Q: The target is a DUF3368 domain-containing protein, possibly one domain of it, and the binder is a nanobody of 121 residues. Which sequences are we starting from?
Target: MISNTSPLILLSKLGKLAILKDLFNNITISKEVQEEVITPNRADAQTIQEAINQNWIKVKESKTKKDLGLGKGENSVILLAHEKKDTLIIDDAAGVKMARSLGIPILRTTSVFFLALKKNLINKEQTIKLLNKLIEEGYYIAPKHYTRLLDKLREK
Starting nanobody: EVQLVESGGGLVQPGGSLRLSCAASGSISRFGFMAWYRQAPGKGRELVAGITPQFPPDYADSVKGRFTISRDNAKNTLYLQMNSLRPEDTAVYYCAFSRDYLGDYDDDKYWGQGTLVTVSS

The two are predicted to dock like this:
């Protein structure tokens, strides 16, 4: 499982970064994503650095250096996910479009909460609370996607 | 680009069994989410069963213990084994494949044409 920058920052801000360890045992990021998430004097950066030090967030570098026309972090993790034939956690529309065109399975930050619900790591009430906090942090969810997420909660 | 073809539908008596197949034109190992949906006359399309990599299959409550979803990567085929069929299982059954890991977004799904299952005496 490979992750872009924003899923790490958002989950760290919500105090839920460890959900990724519980779901996947470890995740991989690029060196470019590491640089983007490590900002001095931020609590979310410290939490992510601790996960790197504990070796459950692994840092790797893609061997391919092709320019996909994206931000450095997104570009690097799309190349890395393609090389490793792995799933990518990514939210940005341009990044999602590029990953999909390369046949890379994607996971969005909201989907992490639904996987956690499936594994009984969180309950329905916690899932709704986390979705709402995610929106409060500036995460964009299209109205049709939000409705669909609420419908999934009714199914289970 | 990716084409999905369902087969195995038909008329069956209550308590009977059917096995649905969904053949893909490409490798199914490149998809995150694969599922069977159904649509009864006058109703919306509902999830029946889904496969997410690394997790147990997911089932609608109405089919748990009766239906089994499975895949065969070598044959590029998704299956739905339907046992103990009931009249309320009558619907058009669709397979869906998504590059989205959970299939959360309809825009990212590929759909088959559907196969009719009728459960009647």
């Amino acid at each position: 499982m490979i992750s872009n920058t924003s899923p790490l920052i958002l989950l760290s801000k919500l105090g839920k970064l460890a959900i990724l360890k519980d779901l996947f045992n470890n995740i991989t990021i690029s060196k470019e994503v590491q640089e983007e998430v490590i900002t001095p004097n931020r609590a979310d950066a410290q939490t992510i650095q601790e996960a790197i030090n504990q070796n459950w967030i692994k840092v790797k570098e893609s061997k391919t250096k092709k320019d996909l026309g994206l931000g450095k972090g997104e570009n690097s993790v799309i190349l890395l996910a393609h090389e490793k034939k792995d799933t990518l956690i990514i939210d940005d529309a341009a990044g999602v479009k590029m990953a999909r065109s390369l046949g890379i399975p994607i996971l969005r930050t909201t989907s992490v909460f639904f996987l956690a619900l499936k594994k009984n790591l969180i309950n329905k009430e916690q899932t709704i609370k986390l979705l709402n906090k995610l929106i409060e942090e500036g995460y964009y969810i299209a109205p049709k996607h939000y409705t669909r997420l609420l419908d999934k909660l009714r199914e289970k | 680009e990716v084409q999905l073809v369902e087969s195995g539908g038909g008329l069956v008596q209550p308590g009977g069994s059917l096995r649905l197949s969904c053949a893909a034109s490409g490798s199914i190992s490149r998809f995150g989410f694969m599922a069977w949906y159904r649509q009864a006359p006058g109703k919306g399309r509902e999830l029946v069963a889904g496969i997410t990599p690394q997790f147990p299959p997911d089932y609608a409550d109405s089919v748990k213990g009766r239906f089994t979803i499975s895949r065969d990567n070598a044959k590029n085929t998704l299956y739905l084994q339907m046992n103990s069929l009931r009249p309320e299982d009558t619907a058009v059954y669709y397979c869906a494949f998504s590059r989205d890991y959970l299939g959360d977004y309809d825009d990212d799904k590929y759909w088959g044409q559907g196969t009719l299952v009728t459960v009647s005496s």

A: Those two, each numbered sequentially along the chain shown, so nanobody numbers may differ from antibody schemes. Everything here, structures and outcomes alike, comes from a structure prediction model; no assay has measured any of it.

Q: What does the site on the target look like?

A: It is a mostly helical surface with some loops. Leucines and Phe114 offer greasy patches, while many lysines and arginines, among them Lys118, Lys144 and Arg148, make it strongly basic. The model does not place the starting nanobody on it with confidence, so at first there are no contacts to reason from.

Q: The first trial is D100V, in the nanobody's CDR3. What does swapping an acid for a small greasy side chain do?

A: It scores below the starting design, which stays the working design. Neither version has a trustworthy placement, so contacts cannot explain the result. Valine removes a negative charge, and near so basic a target that may cost some attraction.

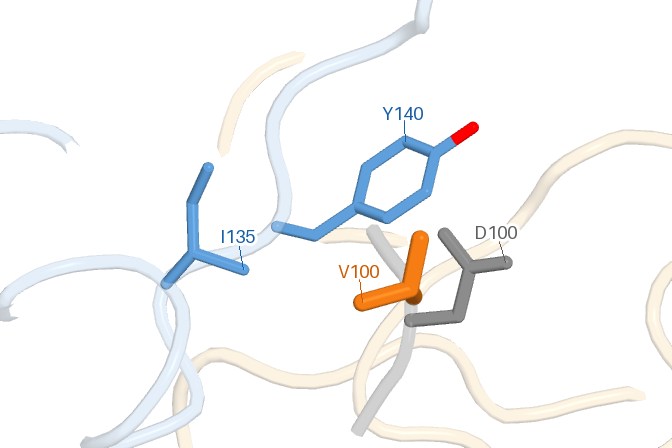
D100V, with the old side chain in gray, the new one in orange and target residues Ile135 and Tyr140 in blue; the old binder is laid onto the new pose. Only one of the repeated predictions is pictured each time, with dashes for its possible hydrogen bonds; the text goes by what most predictions agree on, which may be fewer bonds.

Q: Next is F55Y, in CDR2. It keeps the aromatic ring and adds a hydroxyl. How does it fare?

A: It comes out behind in the prediction, and Phe55 stays. The model is unsure where either version sits. The hydroxyl makes the ring more polar, which may not suit this spot.

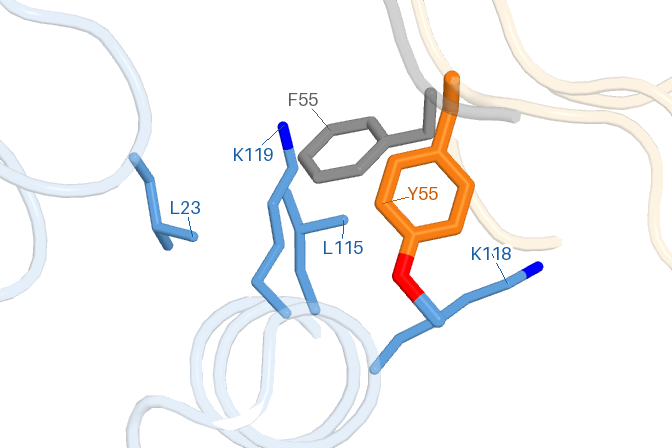
F55Y, shown with target residues Leu23, Leu115, Lys118 and Lys119.

Q: D58Q is also in CDR2. Does a neutral side chain of similar polarity do the acid's job?

A: Not according to the model: the edit is disfavored by the calculation, and the working design keeps Asp58. With no reliable pose on either side, the cause is open. Glutamine can still hydrogen-bond but carries no charge, so the lost negative charge is a plausible reason.

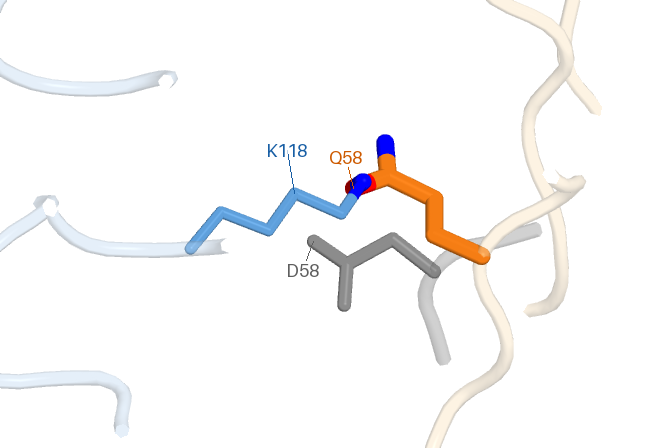
D58Q, shown with target residue Lys118.

Q: In CDR1, R30E turns a positive side chain into a negative one. Shouldn't that please a basic target?

A: It scores below the working design, so Arg30 remains. Overall charge is evidently a poor guide at this position. Without a dependable pose for either version, the contacts don't say why.

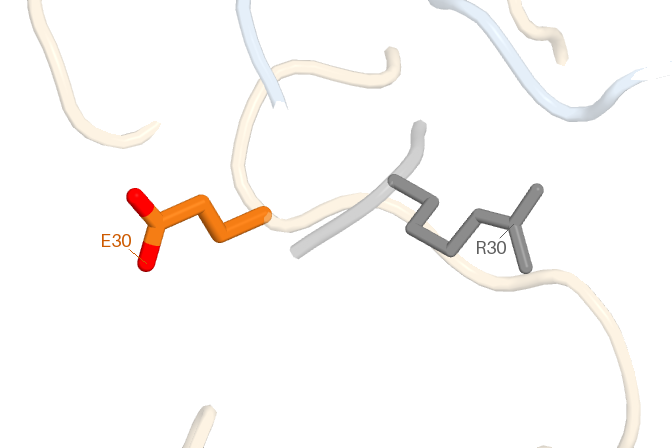
R30E, with the old binder laid onto the new pose; no target residue is close enough to be drawn.

Q: Back to CDR3 with D100Q. This time the replacement is polar rather than greasy. Is that gentler?

A: It still falls behind the working design, which is unchanged. Valine and glutamine differ in polarity but share one thing, the missing negative charge, so charge may be what matters here. That remains a guess, since neither pose is confident.

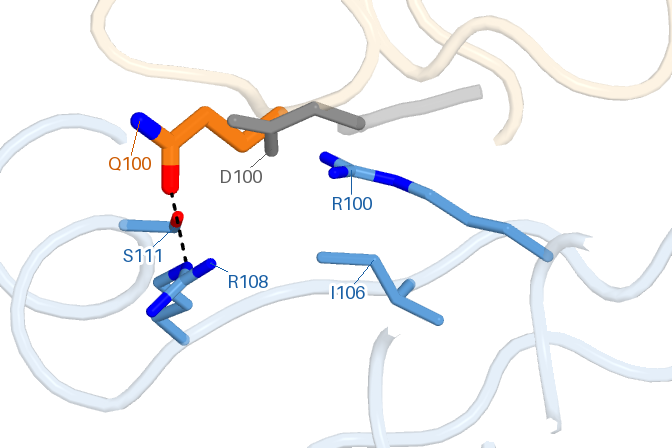
D100Q, shown with target residues Arg100, Ile106, Arg108 and Ser111.

Q: What about D108W, near the end of CDR3, where an acid gives way to a large aromatic?

A: Predicted affinity falls, and Asp108 is kept. Tryptophan brings bulk and removes the charge in one step, so the two effects can't be separated. Losing an acid beside a basic surface is a reasonable suspicion, but no settled pose backs it up.

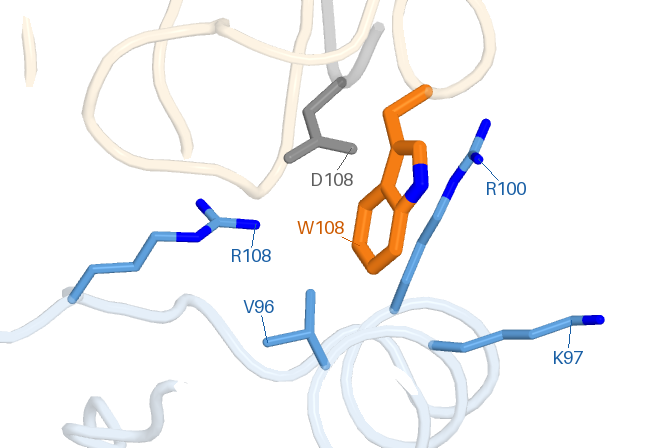
D108W, shown with target residues Val96, Lys97, Arg100 and Arg108.

Q: F55H puts a smaller, more polar ring at the CDR2 position already tried with tyrosine. Any better?

A: No, it is predicted to bind more weakly than the working design, which keeps Phe55. Histidine and tyrosine are both more polar than phenylalanine, so the position may want a purely greasy ring. The model's placements are too uncertain to confirm it.

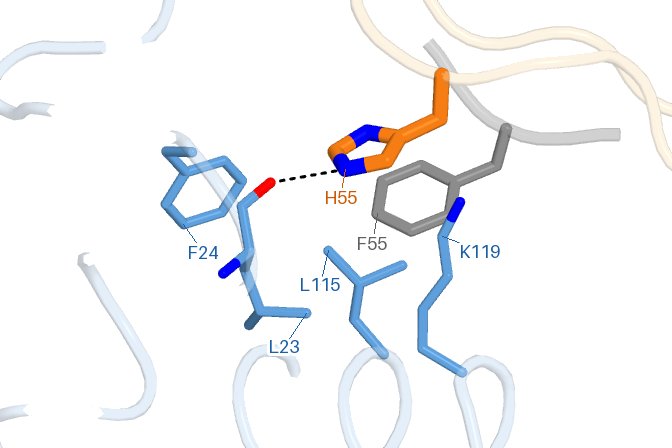
F55H, shown with target residues Leu23, Phe24, Leu115 and Lys119.

Q: L102F, in CDR3, trades a greasy aliphatic side chain for a greasy aromatic one. Does extra surface help?

A: The larger side chain comes out behind, and Leu102 stays. Both residues are hydrophobic, so greasiness alone isn't the issue. Size or shape might be, though no confident pose shows a clash.

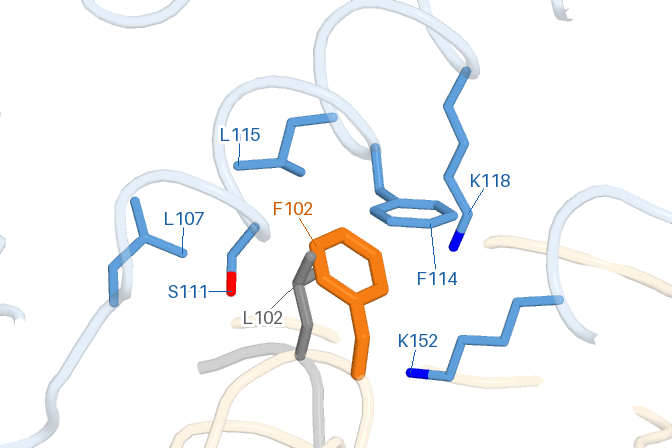
L102F, shown with target residues Leu107, Ser111, Phe114, Leu115, Lys118 and Lys152.

Q: Position 100 comes up again with D100I, a bulkier greasy residue than valine. Does that change the picture?

A: It does not; the edit scores below the working design, and Asp100 is retained. Three neutral replacements, two greasy and one polar, have now lost out here. That fits a preference for the acid, even though the structures remain too uncertain to show its partner.

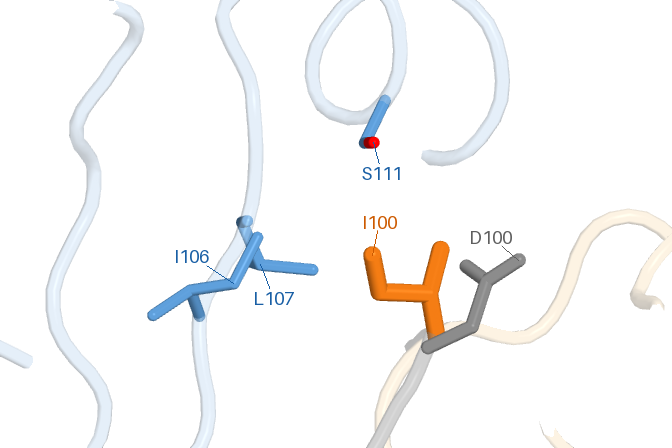
D100I, with the old binder laid onto the new pose and target residues Ile106, Leu107 and Ser111 drawn.

Q: And R30F in CDR1, which swaps the positive charge for an aromatic ring?

A: It scores level with the working design, and with nothing gained, Arg30 is kept. Together with the loss for glutamate, this hints that a positive charge is not essential here but a negative one is unwelcome. No confident contacts are available to test that.

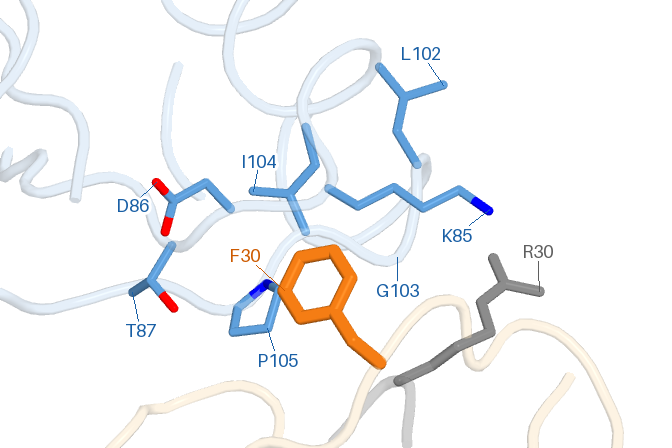
R30F, shown with target residues Lys85, Asp86, Thr87, Leu102, Gly103, Ile104 and Pro105.

Q: L102W places an even larger aromatic at position 102. How does it compare?

A: It is disfavored by the calculation, so the nanobody's Leu102 stays. Phenylalanine and tryptophan both fall short, which is consistent with limited room for a big ring. The poses are not firm enough to prove it.

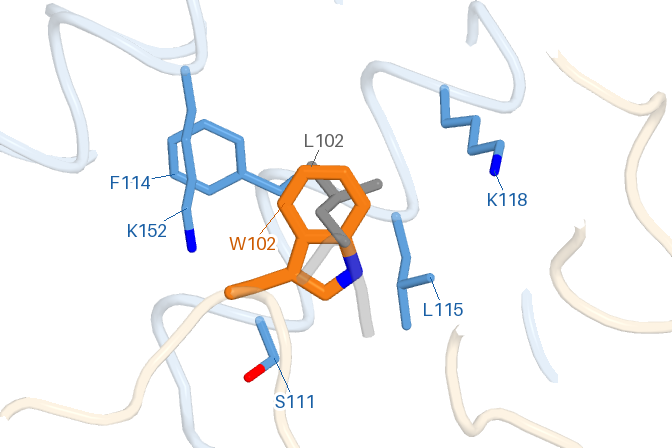
L102W, with the old binder laid onto the new pose and target residues Ser111, Phe114, Leu115, Lys118 and Lys152 drawn.

Q: Now F33W, in CDR1, one aromatic for a larger one. What happens?

A: It comes out ahead in the prediction and becomes the working design. Yet Trp33 itself makes no lasting contact with the target. Any benefit is therefore probably indirect, perhaps through the nanobody's own loops, but the contacts don't show how.

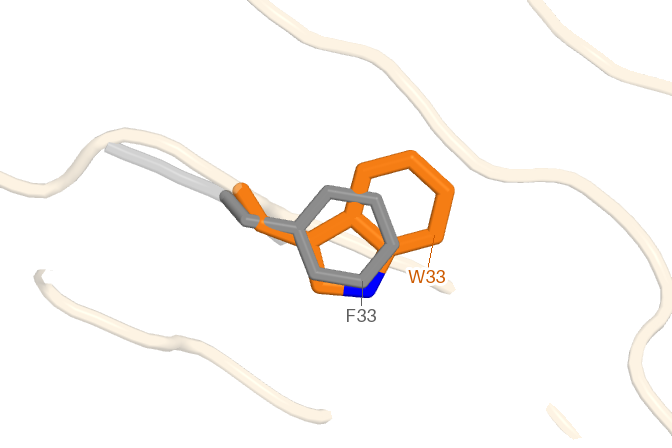
F33W; no target residue is close enough to be drawn.

Q: On that design, D104Y replaces a CDR3 acid with a tyrosine. Is giving up a charge costly here too?

A: Here the edit is predicted to bind more tightly, and the working design now carries both F33W and D104Y. Asp104 had a salt bridge with Lys152 and a backbone hydrogen bond to Arg148; Tyr104 instead lies against Lys152. Nearby, the nanobody's Tyr105 now rests on Arg148 and Leu149, and its Asp106 pairs with Arg100 rather than Arg148. Tyrosine's broad ring may make up for the lost charge, with the neighbors' shifts possibly contributing.

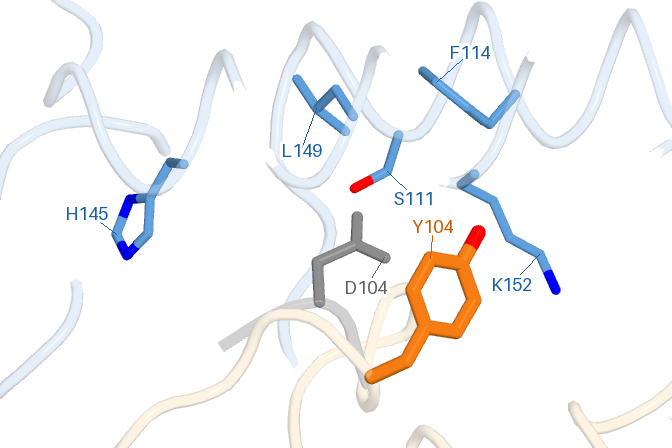
D104Y, shown with target residues Ser111, Phe114, His145, Leu149 and Lys152.

Q: F55Y returns, this time on the new working design. Does the changed background alter the verdict?

A: It does not soften it: the edit now scores far below the working design, which keeps Phe55. The phenylalanine touches Leu23, Leu115, Lys118 and Lys119. Tyrosine gains a hydrogen bond to the backbone of Leu23 but keeps only Leu115 and Lys119 as packing partners. Elsewhere, the nanobody's Asp100 loses its salt bridge with Arg100. The added polarity may not repay the lost packing.

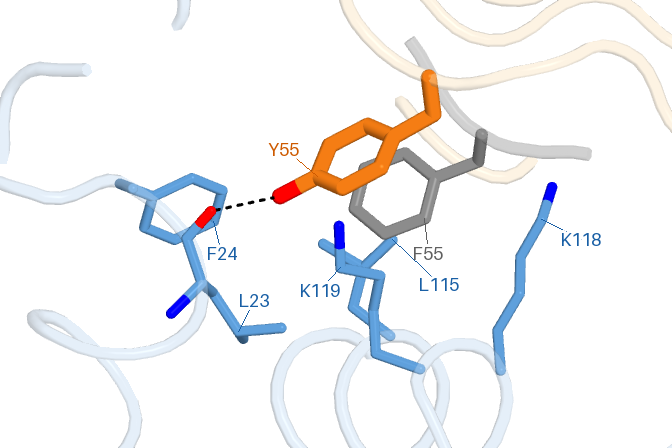
F55Y on the newer design, shown with target residues Leu23, Phe24, Leu115, Lys118 and Lys119.

Q: Y105F, in CDR3, is the reverse kind of change: the ring stays and the hydroxyl goes. What does that do?

A: Predicted affinity falls sharply, and Tyr105 is retained. Its side chain hydrogen-bonds to the backbone of Arg148, and its own backbone bonds to Arg148 too. Phe105 has neither bond, although it still packs against Arg148 and Leu149 and adds His145. Salt bridges from the nanobody's Asp106 and Asp107 to Arg100 and Arg148 also disappear. The missing hydroxyl is a likely part of the cause.

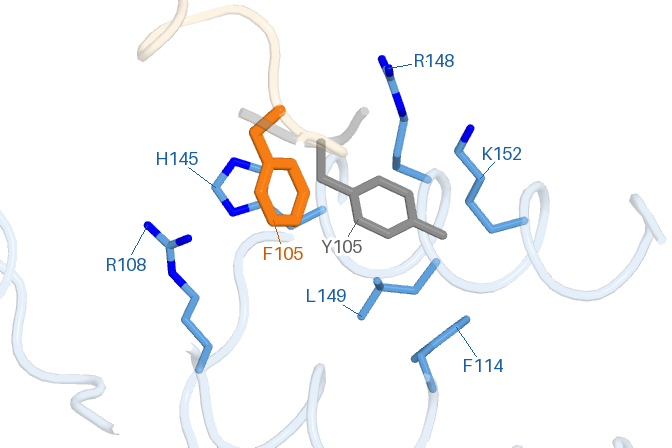
Y105F, shown with target residues Arg108, Phe114, His145, Arg148, Leu149 and Lys152.

Q: D107W, also in CDR3, exchanges an acid for a bulky aromatic. Could it work as tyrosine did at 104?

A: The model says no, by a wide margin, and Asp107 stays. That acid forms salt bridges with Lys144 and Arg148. With tryptophan, the model no longer finds a placement it trusts. Tryptophan cannot replace those charge pairs, which probably matters, though its bulk may also play a part.

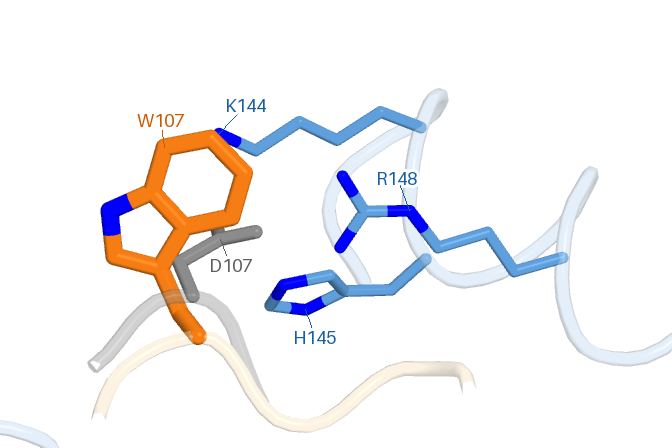
D107W, with the variant laid onto the earlier design's pose and target residues Lys144, His145 and Arg148 drawn.

Q: Next door, D106I puts a greasy side chain where another acid sits. The outcome?

A: It lands far behind the working design, so Asp106 is kept. Asp106 has a salt bridge with Arg100, and isoleucine has no charge with which to form one. The confident placement is lost as well, a result consistent with the acid helping to anchor CDR3.

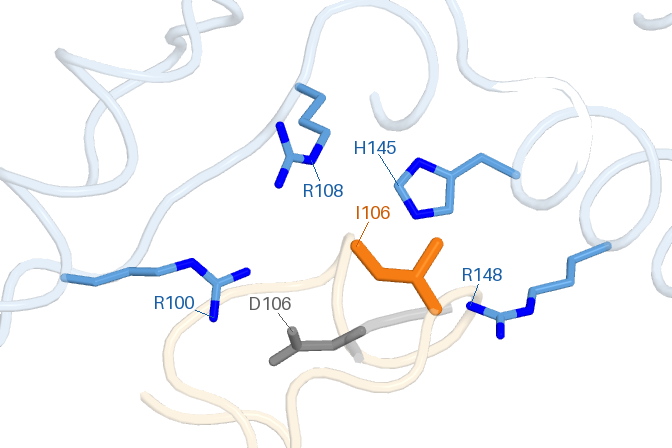
D106I, with the variant laid onto the earlier design's pose and target residues Arg100, Arg108, His145 and Arg148 drawn.

Q: T52R, in CDR2, brings a long, positively charged side chain toward a basic surface. Does it pay?

A: Surprisingly, it scores far above the previous best and becomes the working design. Thr52 had no stable contact; Arg52 lies against Leu115, despite sitting near the like-charged Lys118. Around it, the nanobody's Arg30 reaches Ile104, Pro56 rests on Lys119 and Tyr101 touches Met1, while Phe55 loses Leu23 and Asp100 loses its salt bridge with Arg100. Arginine's long side chain may add useful packing, but the contacts don't fully account for so large a gain.

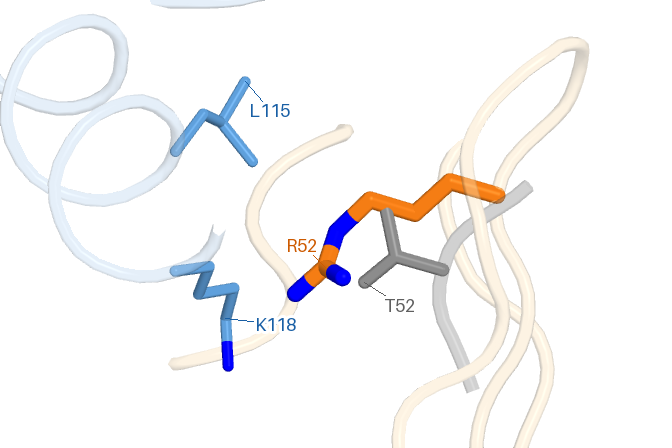
T52R, shown with target residues Leu115 and Lys118.

Q: Which design stands as the overall best?

A: The one combining F33W, D104Y and T52R. It scores far above the start, and its modelled interface is confident.
Best design: EVQLVESGGGLVQPGGSLRLSCAASGSISRFGWMAWYRQAPGKGRELVAGIRPQFPPDYADSVKGRFTISRDNAKNTLYLQMNSLRPEDTAVYYCAFSRDYLGYYDDDKYWGQGTLVTVSS

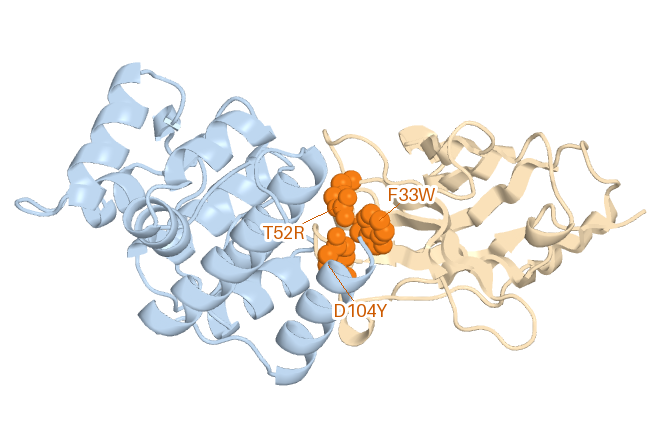
The whole final complex, with the target in pale blue, the binder in pale orange and the side chains that differ from the start as orange spheres.

Q: So what does this target want from a binder?

A: The predictions favor acids in CDR3 facing the target's basic residues. In the final model, Asp100 pairs with Arg108, Asp106 with Arg148, Asp107 with Lys144, and Asp108 with Arg100 and Arg108; every replacement tried at these positions loses. In CDR2, Asp58 pairs with Lys118, and glutamine there falls behind. But acid is no universal rule: tyrosine beats aspartate at 104, where it meets Phe114, Lys118 and Lys152.

Greasy contacts matter too. Position 55 favors phenylalanine over tyrosine or histidine, and 102 favors leucine, which sits among Ser111, Phe114 and Leu115, over larger aromatics. Position 105 favors tyrosine, hydroxyl included. Arginine is strongly favored at 52 and tryptophan at 33, for reasons only partly visible or not visible at all. At 30, arginine and phenylalanine score alike, and glutamate is the one to avoid.

What the predictions advise against, then, is neutralizing the CDR3 acids at 100, 106, 107 and 108, adding polarity at 55, or enlarging 102. The lessons from 58, 102 and 108 are the more tentative, since those edits were tried only before the model had a confident pose.